User: How does a nanobody grip a site where greasy side chains lie among charges of both signs? The target is a toxin from Bacteroidota, possibly just one domain of it.

Target: MTKEEVELFLQEFRAKISANIGGVGIIIKRERTANLQTMLDLELTNVTVREHLKNLSYKDYYKGPAKDSNGGADLWEFGKKIKNKEIYIKITLGSFGKPVICISFHYPVRPIKYPLK

Starting nanobody: QVQLQESGGGLVQPGGSLRLSCAASGFTSNIRTMGWFRQAPGKEREFVAASKWGDGITNYADSVKGRFTISTDNAKNTVYLQMNSLNSGDTAVYYCAARDGYFPLFRSARFMYYWGQGTQVTVSS

Predicted complex (target, then binder):
Amino acid sequence: MTKEEVELFLQEFRAKISANIGGVGIIIKRERTANLQTMLDLELTNVTVREHLKNLSYKDYYKGPAKDSNGGADLWEFGKKIKNKEIYIKITLGSFGKPVICISFHYPVRPIKYPLK
Amino acid sequence: QVQLQESGGGLVQPGGSLRLSCAASGFTSNIRTMGWFRQAPGKEREFVAASKWGDGITNYADSVKGRFTISTDNAKNTVYLQMNSLNSGDTAVYYCAARDGYFPLFRSARFMYYWGQGTQVTVSS
């Protein structure tokens, strides 16, 4: 992935959030207990997580696009330091007329690489 | 399994117009990315245009913007490329390309999964 390609993805991602596409703009998956535990640990709300995700830059890029084995939209992986902790982020564009999705927002299980940093 | 078939290529004079068609079959998704690439002799394959089906979002190479228009007919699973004001720099084999799912309109061919066989466009006086 080039800087320009990652920036195009992030532009589309932010545009859907800011326009509240699908009513809410973004869904943070609640069935991932690690997401909720990380948010509690760092005292983050859905609103503050939303703002951190809108502020992703190309330098935060790790991997993707990758096919979702569950038939969803392609998966994009990032890392970002939030309150001095490195956070693993996995997001999708969703589909036409639907919110973007944050699948993962938790501490990394393995090292995150930043090929565009 | 997705299959793509281009048609509409040919010989045309400078300033003329052509409309390319690409019929797609085998898609199970209601949303897909489709586009056009071209390759002139001795040159690398280059991006021309792409569109997302359903929302009408498009992306064009700078060299064709304002002259070419990509469009879709979802009922026929067909994408079109209307090419106006053709010049000798547009001479190439034109390839239809496609990708499953809702995906950014990148300009790189590496993100496309399915390819047609190509149709020749020749602009000659």
């Amino acid at each position: 992935m080039t800087k320009e390609e990652v920036e195009l993805f992030l532009q589309e991602f932010r545009a859907k959030i800011s326009a509240n596409i699908g009513g809410v703009g973004i869904i943070i998956k609640r069935e991932r207990t690690a997401n909720l535990q990380t948010m509690l640990d760092l005292e983050l709300t859905n609103v503050t997580v939303r703002e951190h995700l809108k502020n992703l830059s190309y330098k935060d890029y790790y991997k993707g696009p990758a096919k979702d084995s569950n038939g969803g939209a392609d998966l994009w992986e990032f890392g970002k330091k939030i309150k001095n902790k490195e956070i693993y982020i996995k997001i999708t564009l969703g589909s036409f007329g639907k919110p973007v999705i944050c699948i993962s927002f938790h501490y990394p299980v393995r090292p995150i690489k930043y090929p565009l940093k | 399994q997705v299959q793509l078939q281009e048609s509409g290529g040919g010989l045309v004079q400078p300033g003329g117009s052509l409309r390319l068609s690409c019929a797609a079959s085998g898609f199970t998704s209601n949303i897909r990315t489709m586009g056009w690439f071209r390759q002139a002799p001795g040159k690398e394959r280059e991006f021309v245009a792409a569109s997302k089906w359903g929302d009408g979002i498009t992306n064009y190479a700078d060299s064709v913007k304002g002259r070419f228009t990509i469009s879709t007919d979802n009922a026929k699973n067909t994408v079109y490329l209307q090419m106006n004001s053709l010049n000798s720099g547009d001479t190439a084999v034109y390839y239809c390309a496609a990708r499953d799912g809702y995906f950014p309109l990148f300009r790189s061919a590496r993100f496309m999964y399915y390819w047609g066989q190509g149709t020749q466009v020749t602009v000659s006086s």

Reply: It has to cover the nonpolar surface while giving nearby charges suitable partners. With each chain numbered sequentially, the starting CDR3 loop sets Tyr102, Phe103, Pro104, Phe106 and Phe111 against toxin residues including Leu8, Phe9, Pro65, Trp76 and Leu93. Binder Lys52, Arg99, Asp100 and Arg110 form salt bridges with toxin Glu12, Asp74, Lys67 and Glu5, respectively. Every structure and binding effect here is a computational judgment, not a measurement.

User: Estimate whether p.Pro104Ala with p.Leu105His in the nanobody improves, impairs or maintains binding.

Reply: It likely impairs it severely. Pro104 rests against the toxin's Leu8, Phe9, Trp76 and Leu93, while Leu105 only grazes Leu8 and Glu12. The mutant has no reliable placement, so its contacts are unknown. The starting design remains the running best.

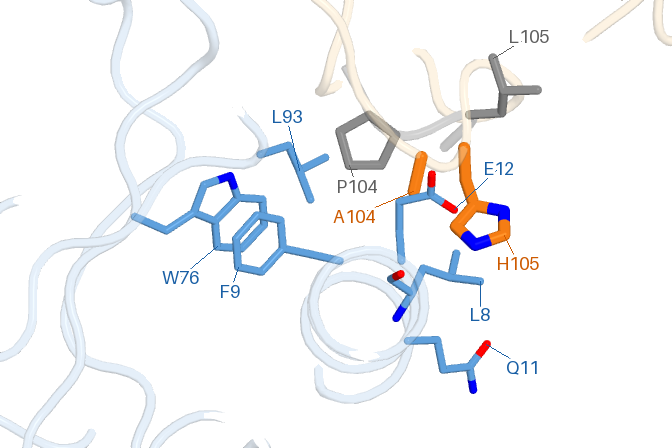
Binder p.Pro104Ala and p.Leu105His near toxin Leu8, Phe9 and Trp76, with old side chains gray, new ones orange and target residues blue. Each close-up shows one of several predicted models, with close polar atoms joined by dashes; the text follows the consensus of the predictions, so the two can differ.

User: With p.Pro104Ala, p.Leu105His and p.Phe106Trp, is it still expected to hold on as well?

Reply: No, it is predicted to hold far less well. Phe106 covers toxin Met1, Glu5, Leu8 and Trp76. A larger ring there fails to rescue the other two mutations, and the docking stays uncertain.

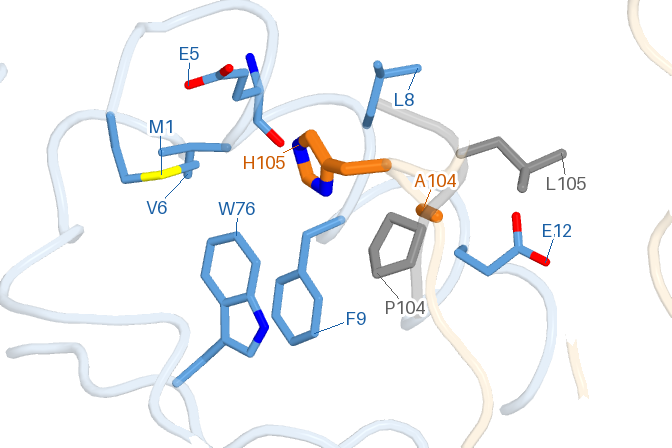
Binder p.Pro104Ala and p.Leu105His near toxin Glu5, Leu8 and Trp76.

User: Does binding survive p.Asp100Arg with p.Phe103Ser intact?

Reply: No, predicted binding weakens sharply. Phe103 lies against toxin Pro65 and Asp74, and Asp100 pairs with toxin Lys67. Arginine could turn that attraction into repulsion, though no dependable structure emerges to show it.

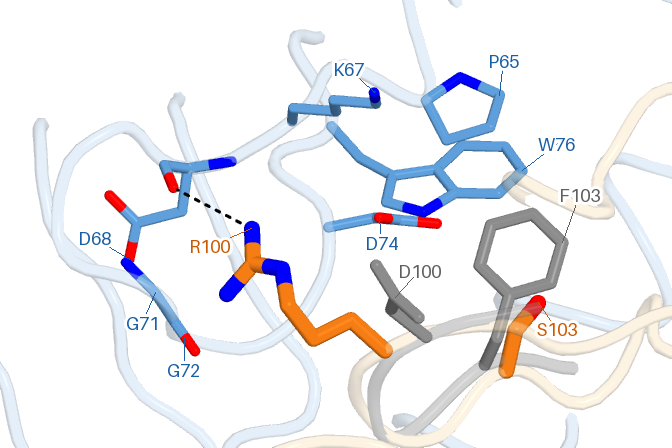
Binder p.Phe103Ser and p.Asp100Arg near toxin Pro65, Lys67 and Asp74.

User: Is the mutant with p.Phe103Ser and p.Leu105His predicted to bind weaker than the running best, or stronger?

Reply: Much stronger, by prediction, and this becomes the running best. Ser103 gives up phenylalanine's contacts, while His105 nestles against toxin Glu5, Leu8, Phe9 and Trp76 and hydrogen-bonds to the Glu5 backbone. Histidine offers both a flat ring and polar nitrogens, which plausibly suits this mixed surface.

The nanobody also shifts. Its Asn30 reaches toxin Gly71, its Tyr102 trades toxin Ser95 and Phe96 for a hydrogen bond to Glu12, and its Lys52 loses its salt bridge. Both mutations appear in earlier losing mutants, so the combination may be what matters.

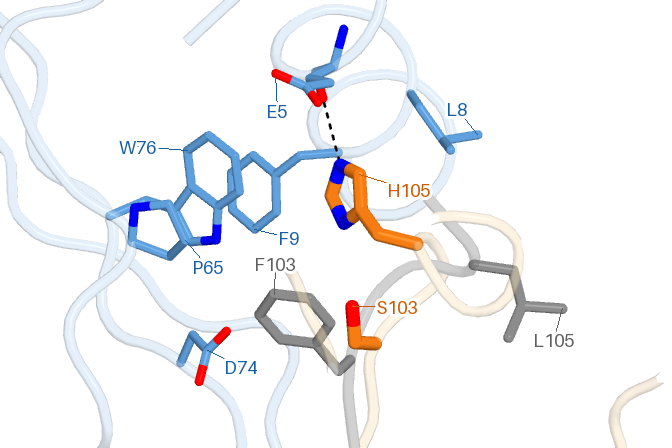
Binder p.Leu105His and p.Phe103Ser near toxin Glu5, Phe9, Pro65 and Trp76.

User: True or false: adding p.Lys52Arg and p.Asp100Arg would outperform the running best.

Reply: False, it is predicted to underperform badly. Arg52 just brushes toxin Glu12, where lysine has no lasting contact. Arg100 lies against toxin Gly71, and toxin Lys67 loses both its salt bridge and its hydrogen bond from binder Tyr114. Abandoning that lysine is a plausible cost.

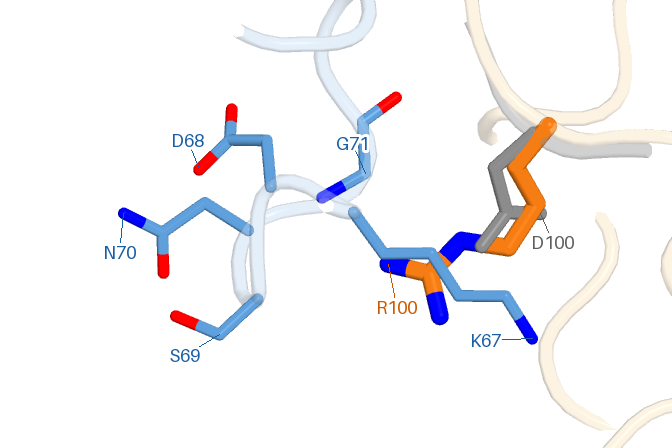
Binder p.Asp100Arg near toxin Lys67 and Gly71.

User: Real talk, are p.Arg99Lys, p.Pro104Ala and p.Tyr113Asp bad news for binding?

Reply: No, good news: predicted binding rises, and all three join the running best. Lys99 keeps the salt bridge to toxin Asp74. Ala104 retains proline's contact with toxin Glu12 but releases Leu8 and Leu93. Asp113 loses tyrosine's hydrogen bond to toxin Asp74 and stays against Lys67, where its negative charge may help.

Binder Tyr102 gains toxin Lys16 and Gly94, and binder Asp100 settles against Lys67, while His105 loses some contact with Glu5. No single mutation can take the credit.

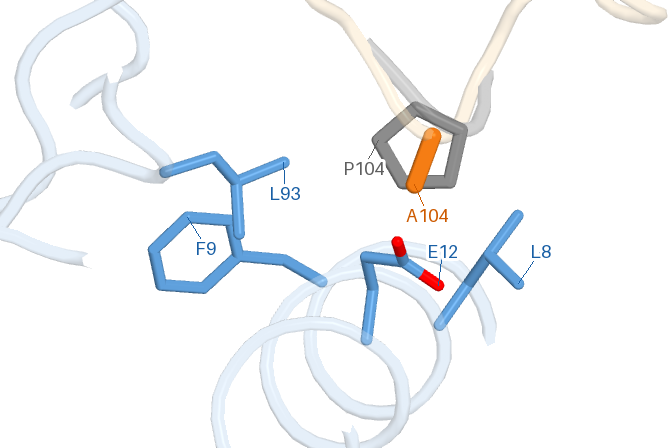
Binder p.Pro104Ala near toxin Leu8, Glu12 and Leu93.

User: Do p.Asn30Asp, p.Asp55Glu and p.Tyr102Phe improve, impair or maintain predicted binding?

Reply: They likely impair it greatly, leaving the arrangement unresolved. Asn30 touches toxin Gly71 and Asp55 touches Phe96. Phenylalanine at 102 lacks the hydroxyl that can hydrogen-bond to toxin Glu12, a possible cause that these companions obscure.

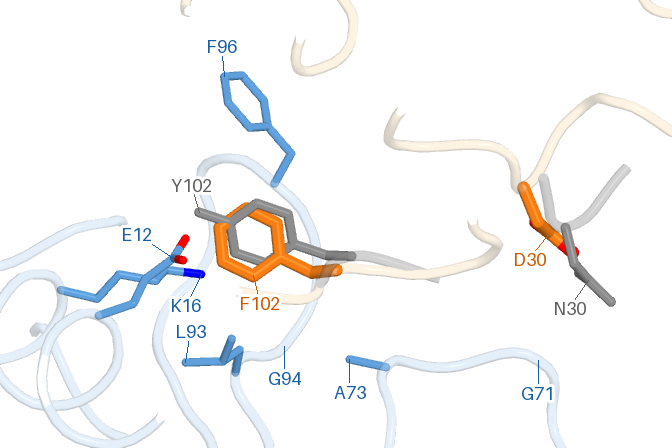
Binder p.Tyr102Phe and p.Asn30Asp near toxin Glu12, Gly71 and Leu93.

User: Is a mutant with p.Ser103Met and p.Arg110His expected to hold on as well as before?

Reply: No, its predicted grip is far poorer, with no trustworthy fit. Ser103 only skims toxin Leu93, and methionine adds bulk there. Histidine, shorter than arginine and mostly neutral, probably cannot sustain the salt bridge to toxin Glu5.

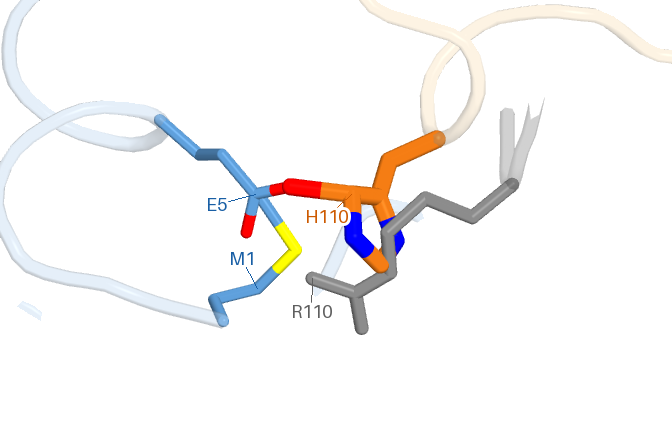
Binder p.Arg110His near toxin Met1 and Glu5.

User: Does binding come through p.Asn30Asp, p.Asp55Ser and p.Ala104Lys intact?

Reply: No, it is expected to weaken greatly. These positions meet toxin Gly71, Phe96 and Glu12, respectively. Lysine might pair with Glu12, but it could also crowd the spot alanine occupies, and the prediction is too uncertain to tell.

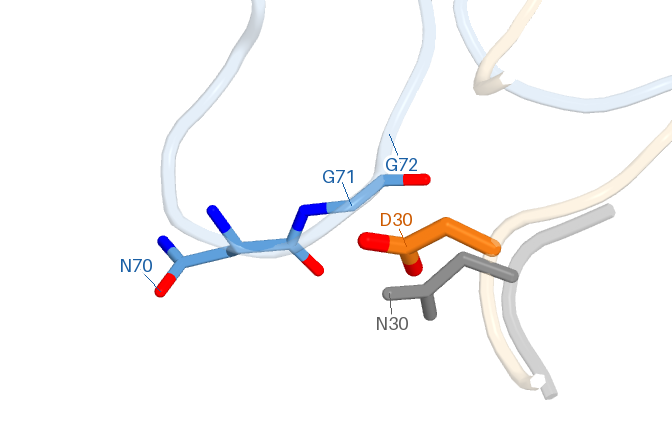
Binder p.Asn30Asp near toxin Gly71, with the mutant overlaid on the earlier design's pose.

User: With p.Asp55Glu, p.Asp100Ser and p.Asp113Asn, is predicted binding weaker or stronger?

Reply: Much weaker, most likely, and without a settled orientation. Glu55 lengthens the side chain beside toxin Phe96. The other two mutations neutralize both acids touching toxin Lys67, presumably sacrificing that attraction.

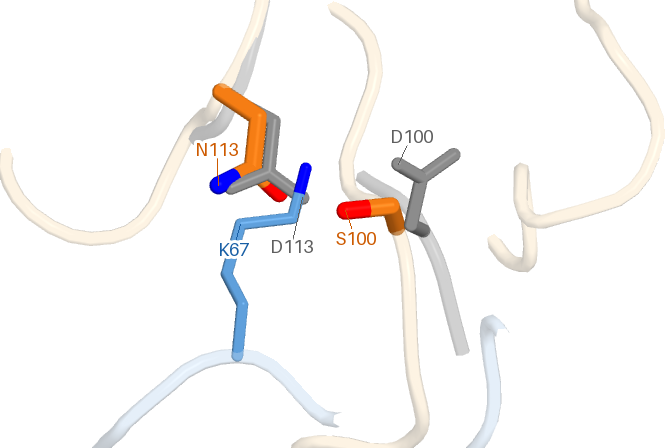
Binder p.Asp100Ser and p.Asp113Asn near toxin Lys67, overlaid on the earlier design's pose.

User: True or false: p.Lys52Arg with p.His105Leu would beat the running best.

Reply: False, it is predicted to fall far short. Leu105 touches toxin Glu5, Pro65 and Trp76, but loses histidine's backbone hydrogen bond and its contacts with Leu8 and Phe9. Binder Asp55 also comes close to the like-charged toxin Glu12, and binder Asn30 leaves Gly71.

Arg52 does gain a salt bridge to toxin Glu12, Asp113 gains one to Lys67, and Ser108 hydrogen-bonds to Glu5. These new polar contacts apparently cannot offset the losses.

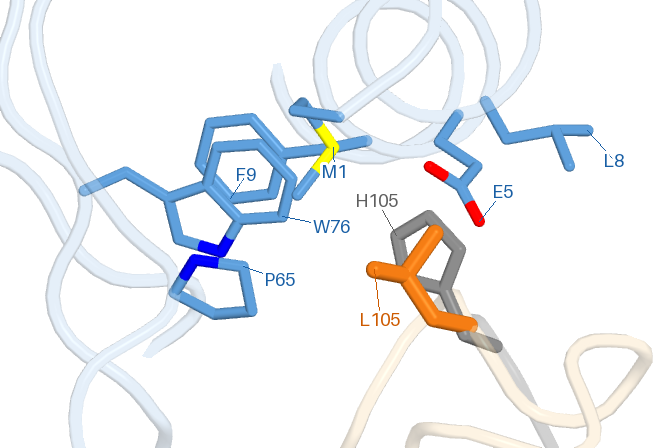
Binder p.His105Leu near toxin Glu5, Leu8, Phe9 and Trp76.

User: Are p.Asp55Asn, p.Arg110Gly and p.Asp113Thr bad news?

Reply: Yes, predicted binding suffers heavily, and no clear binding mode remains. Charges disappear beside toxin Phe96, Glu5 and Lys67. Glycine has no side chain to replace arginine's salt bridge and may also loosen the loop.

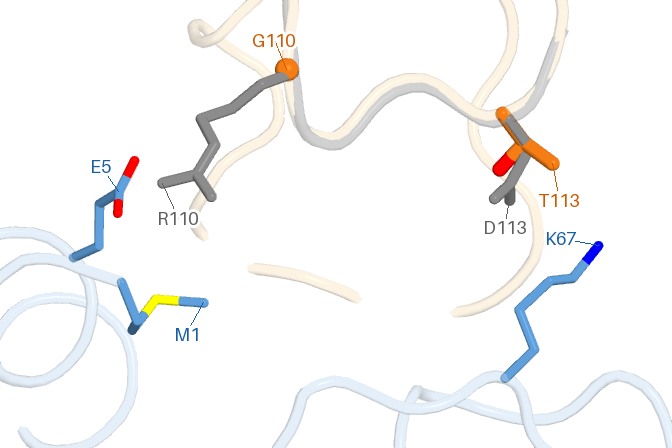
Binder p.Arg110Gly and p.Asp113Thr near toxin Glu5 and Lys67, overlaid on the earlier design's pose.

User: Estimate the effect of p.Asn30His with p.Phe111Asn.

Reply: They likely impair predicted binding severely. Asn30 meets only toxin Gly71, whereas Phe111 spans Met1, Glu5, Pro65 and Trp76. A small polar amide would probably cover that largely nonpolar patch poorly, though the mutant's own contacts are undetermined.

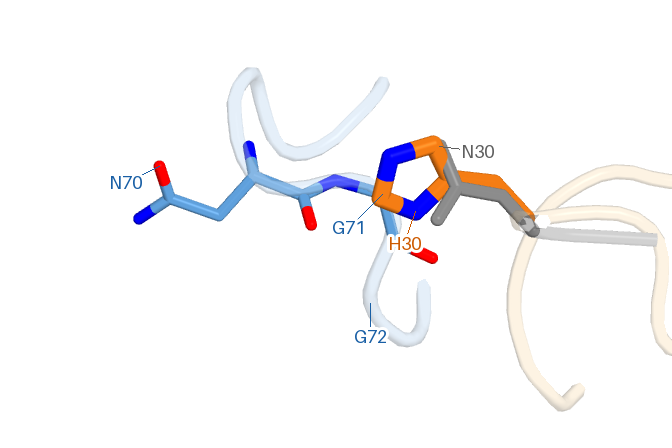
Binder p.Asn30His near toxin Gly71, overlaid on the earlier design's pose.

User: With p.Asp55Lys and p.Ala104Thr, is it expected to hold on as well?

Reply: No, far less well in the prediction, which finds no convincing placement. One reverses the charge beside toxin Phe96, and the other adds a branched side chain beside Glu12. The old contacts don't reveal which matters.

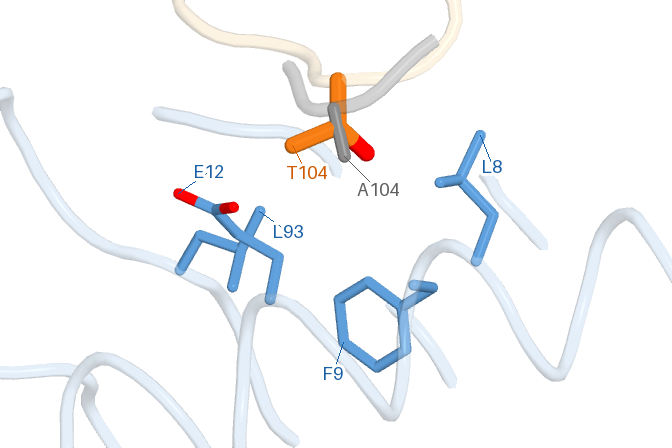
Binder p.Ala104Thr near toxin Leu8, Glu12 and Leu93.

User: Does binding survive p.Lys99Phe, p.Gly101Asn and p.Arg110Val?

Reply: No, computed binding drops steeply, and the complex is poorly defined. Nonpolar side chains cannot replace the salt bridges to toxin Asp74 and Glu5. Asn101 also adds bulk where glycine lightly brushes the toxin's loop from Gly71 to Ala73.

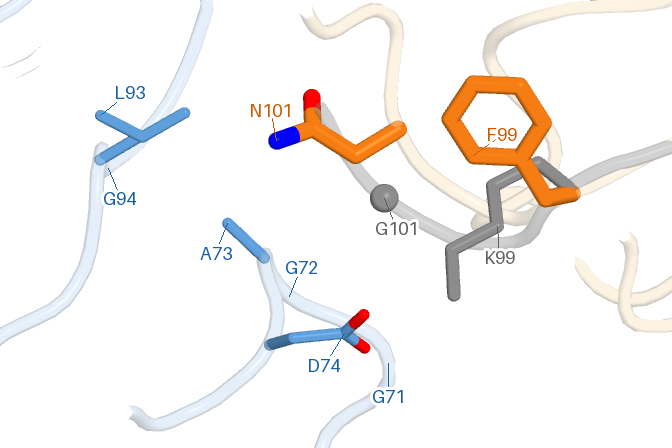
Binder p.Gly101Asn and p.Lys99Phe near toxin Gly72 and Asp74, overlaid on the earlier design's pose.

User: Would p.Thr33Ala, p.Ser103Asn and p.His105Leu make predicted binding weaker or stronger?

Reply: Far weaker, the prediction suggests, with no credible docking. Thr33 has no persistent toxin contact and Ser103 has very little. Suspicion therefore falls on losing His105, since leucine's side chain cannot hydrogen-bond to the toxin's Glu5 backbone.

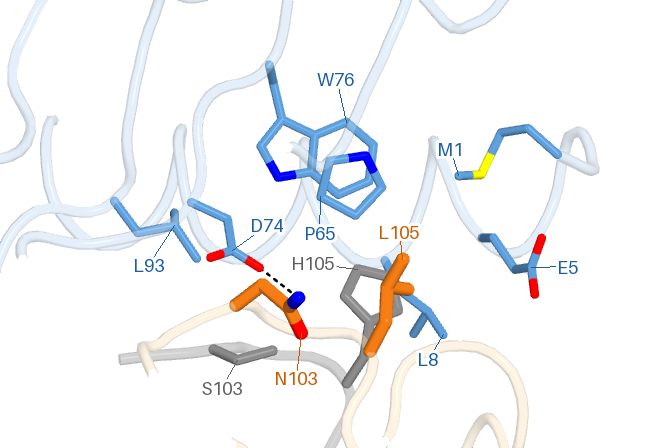
Binder p.His105Leu and p.Ser103Asn near toxin Glu5, Leu8 and Trp76.

User: True or false: p.Asp100Glu with p.Phe111Asn would outperform the running best.

Reply: False, it is expected to do much worse, and its position is uncertain. Glutamate keeps the charge facing toxin Lys67 but lengthens the reach. Both mutants carrying Asn111 fare badly, suggesting that the ring against toxin Pro65 and Trp76 matters.

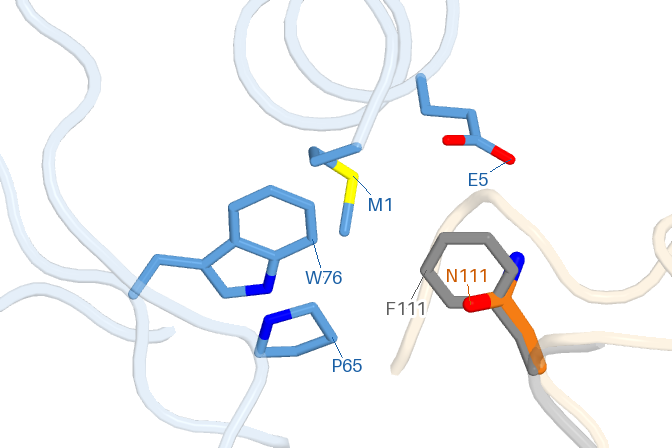
Binder p.Phe111Asn near toxin Met1, Pro65 and Trp76, overlaid on the earlier design's pose.

User: Is p.Gly101Val with p.Arg110Asp bad news?

Reply: Yes, predicted binding suffers greatly, with no firm structure to inspect. Valine may crowd the toxin's loop around Gly72, while aspartate replaces the positive partner of toxin Glu5 with a like charge.

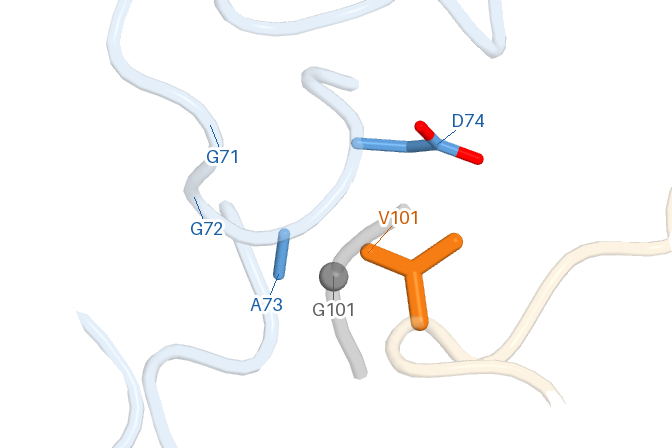
Binder p.Gly101Val near toxin Gly71, Gly72 and Ala73.

User: Which design comes out best overall?

Reply: The one carrying p.Arg99Lys, p.Phe103Ser, p.Pro104Ala, p.Leu105His and p.Tyr113Asp. It is predicted to bind far better than the start, with a confidently modelled interface.

Final nanobody: QVQLQESGGGLVQPGGSLRLSCAASGFTSNIRTMGWFRQAPGKEREFVAASKWGDGITNYADSVKGRFTISTDNAKNTVYLQMNSLNSGDTAVYYCAAKDGYSAHFRSARFMDYWGQGTQVTVSS

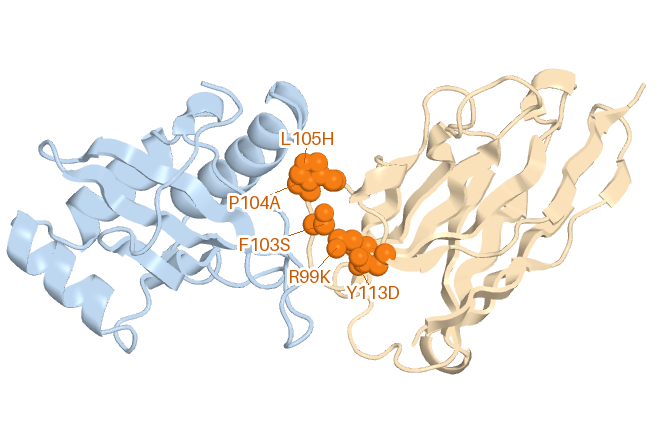
The whole final complex, with the toxin pale blue, the nanobody pale orange and side chains that differ from the start as orange spheres.

User: So what does this toxin want from a binder?

Reply: The predictions favor a CDR3 with rings over the nonpolar patches and complementary charges around them. His105 covers toxin Leu8, Phe9 and Trp76 while hydrogen-bonding to the Glu5 backbone. Phe111 covers toxin Met1, Pro65 and Trp76, and Tyr102 lies along toxin Leu93 to Ser95 and hydrogen-bonds to Glu12.

They favor positive side chains at binder positions 99 and 110, facing toxin Asp74 and Glu5, and Asp100, Asp113 and Tyr114 around toxin Lys67. Small residues at binder positions 101, 103 and 104 suit the final arrangement, although Ala104 appears in a winner only once Ser103 and His105 are in place.

They disfavor removing or reversing those charges, enlarging those small residues, or replacing His105 or Phe111 with ringless side chains. Every mutant changes several positions, so these preferences are inferred from combinations.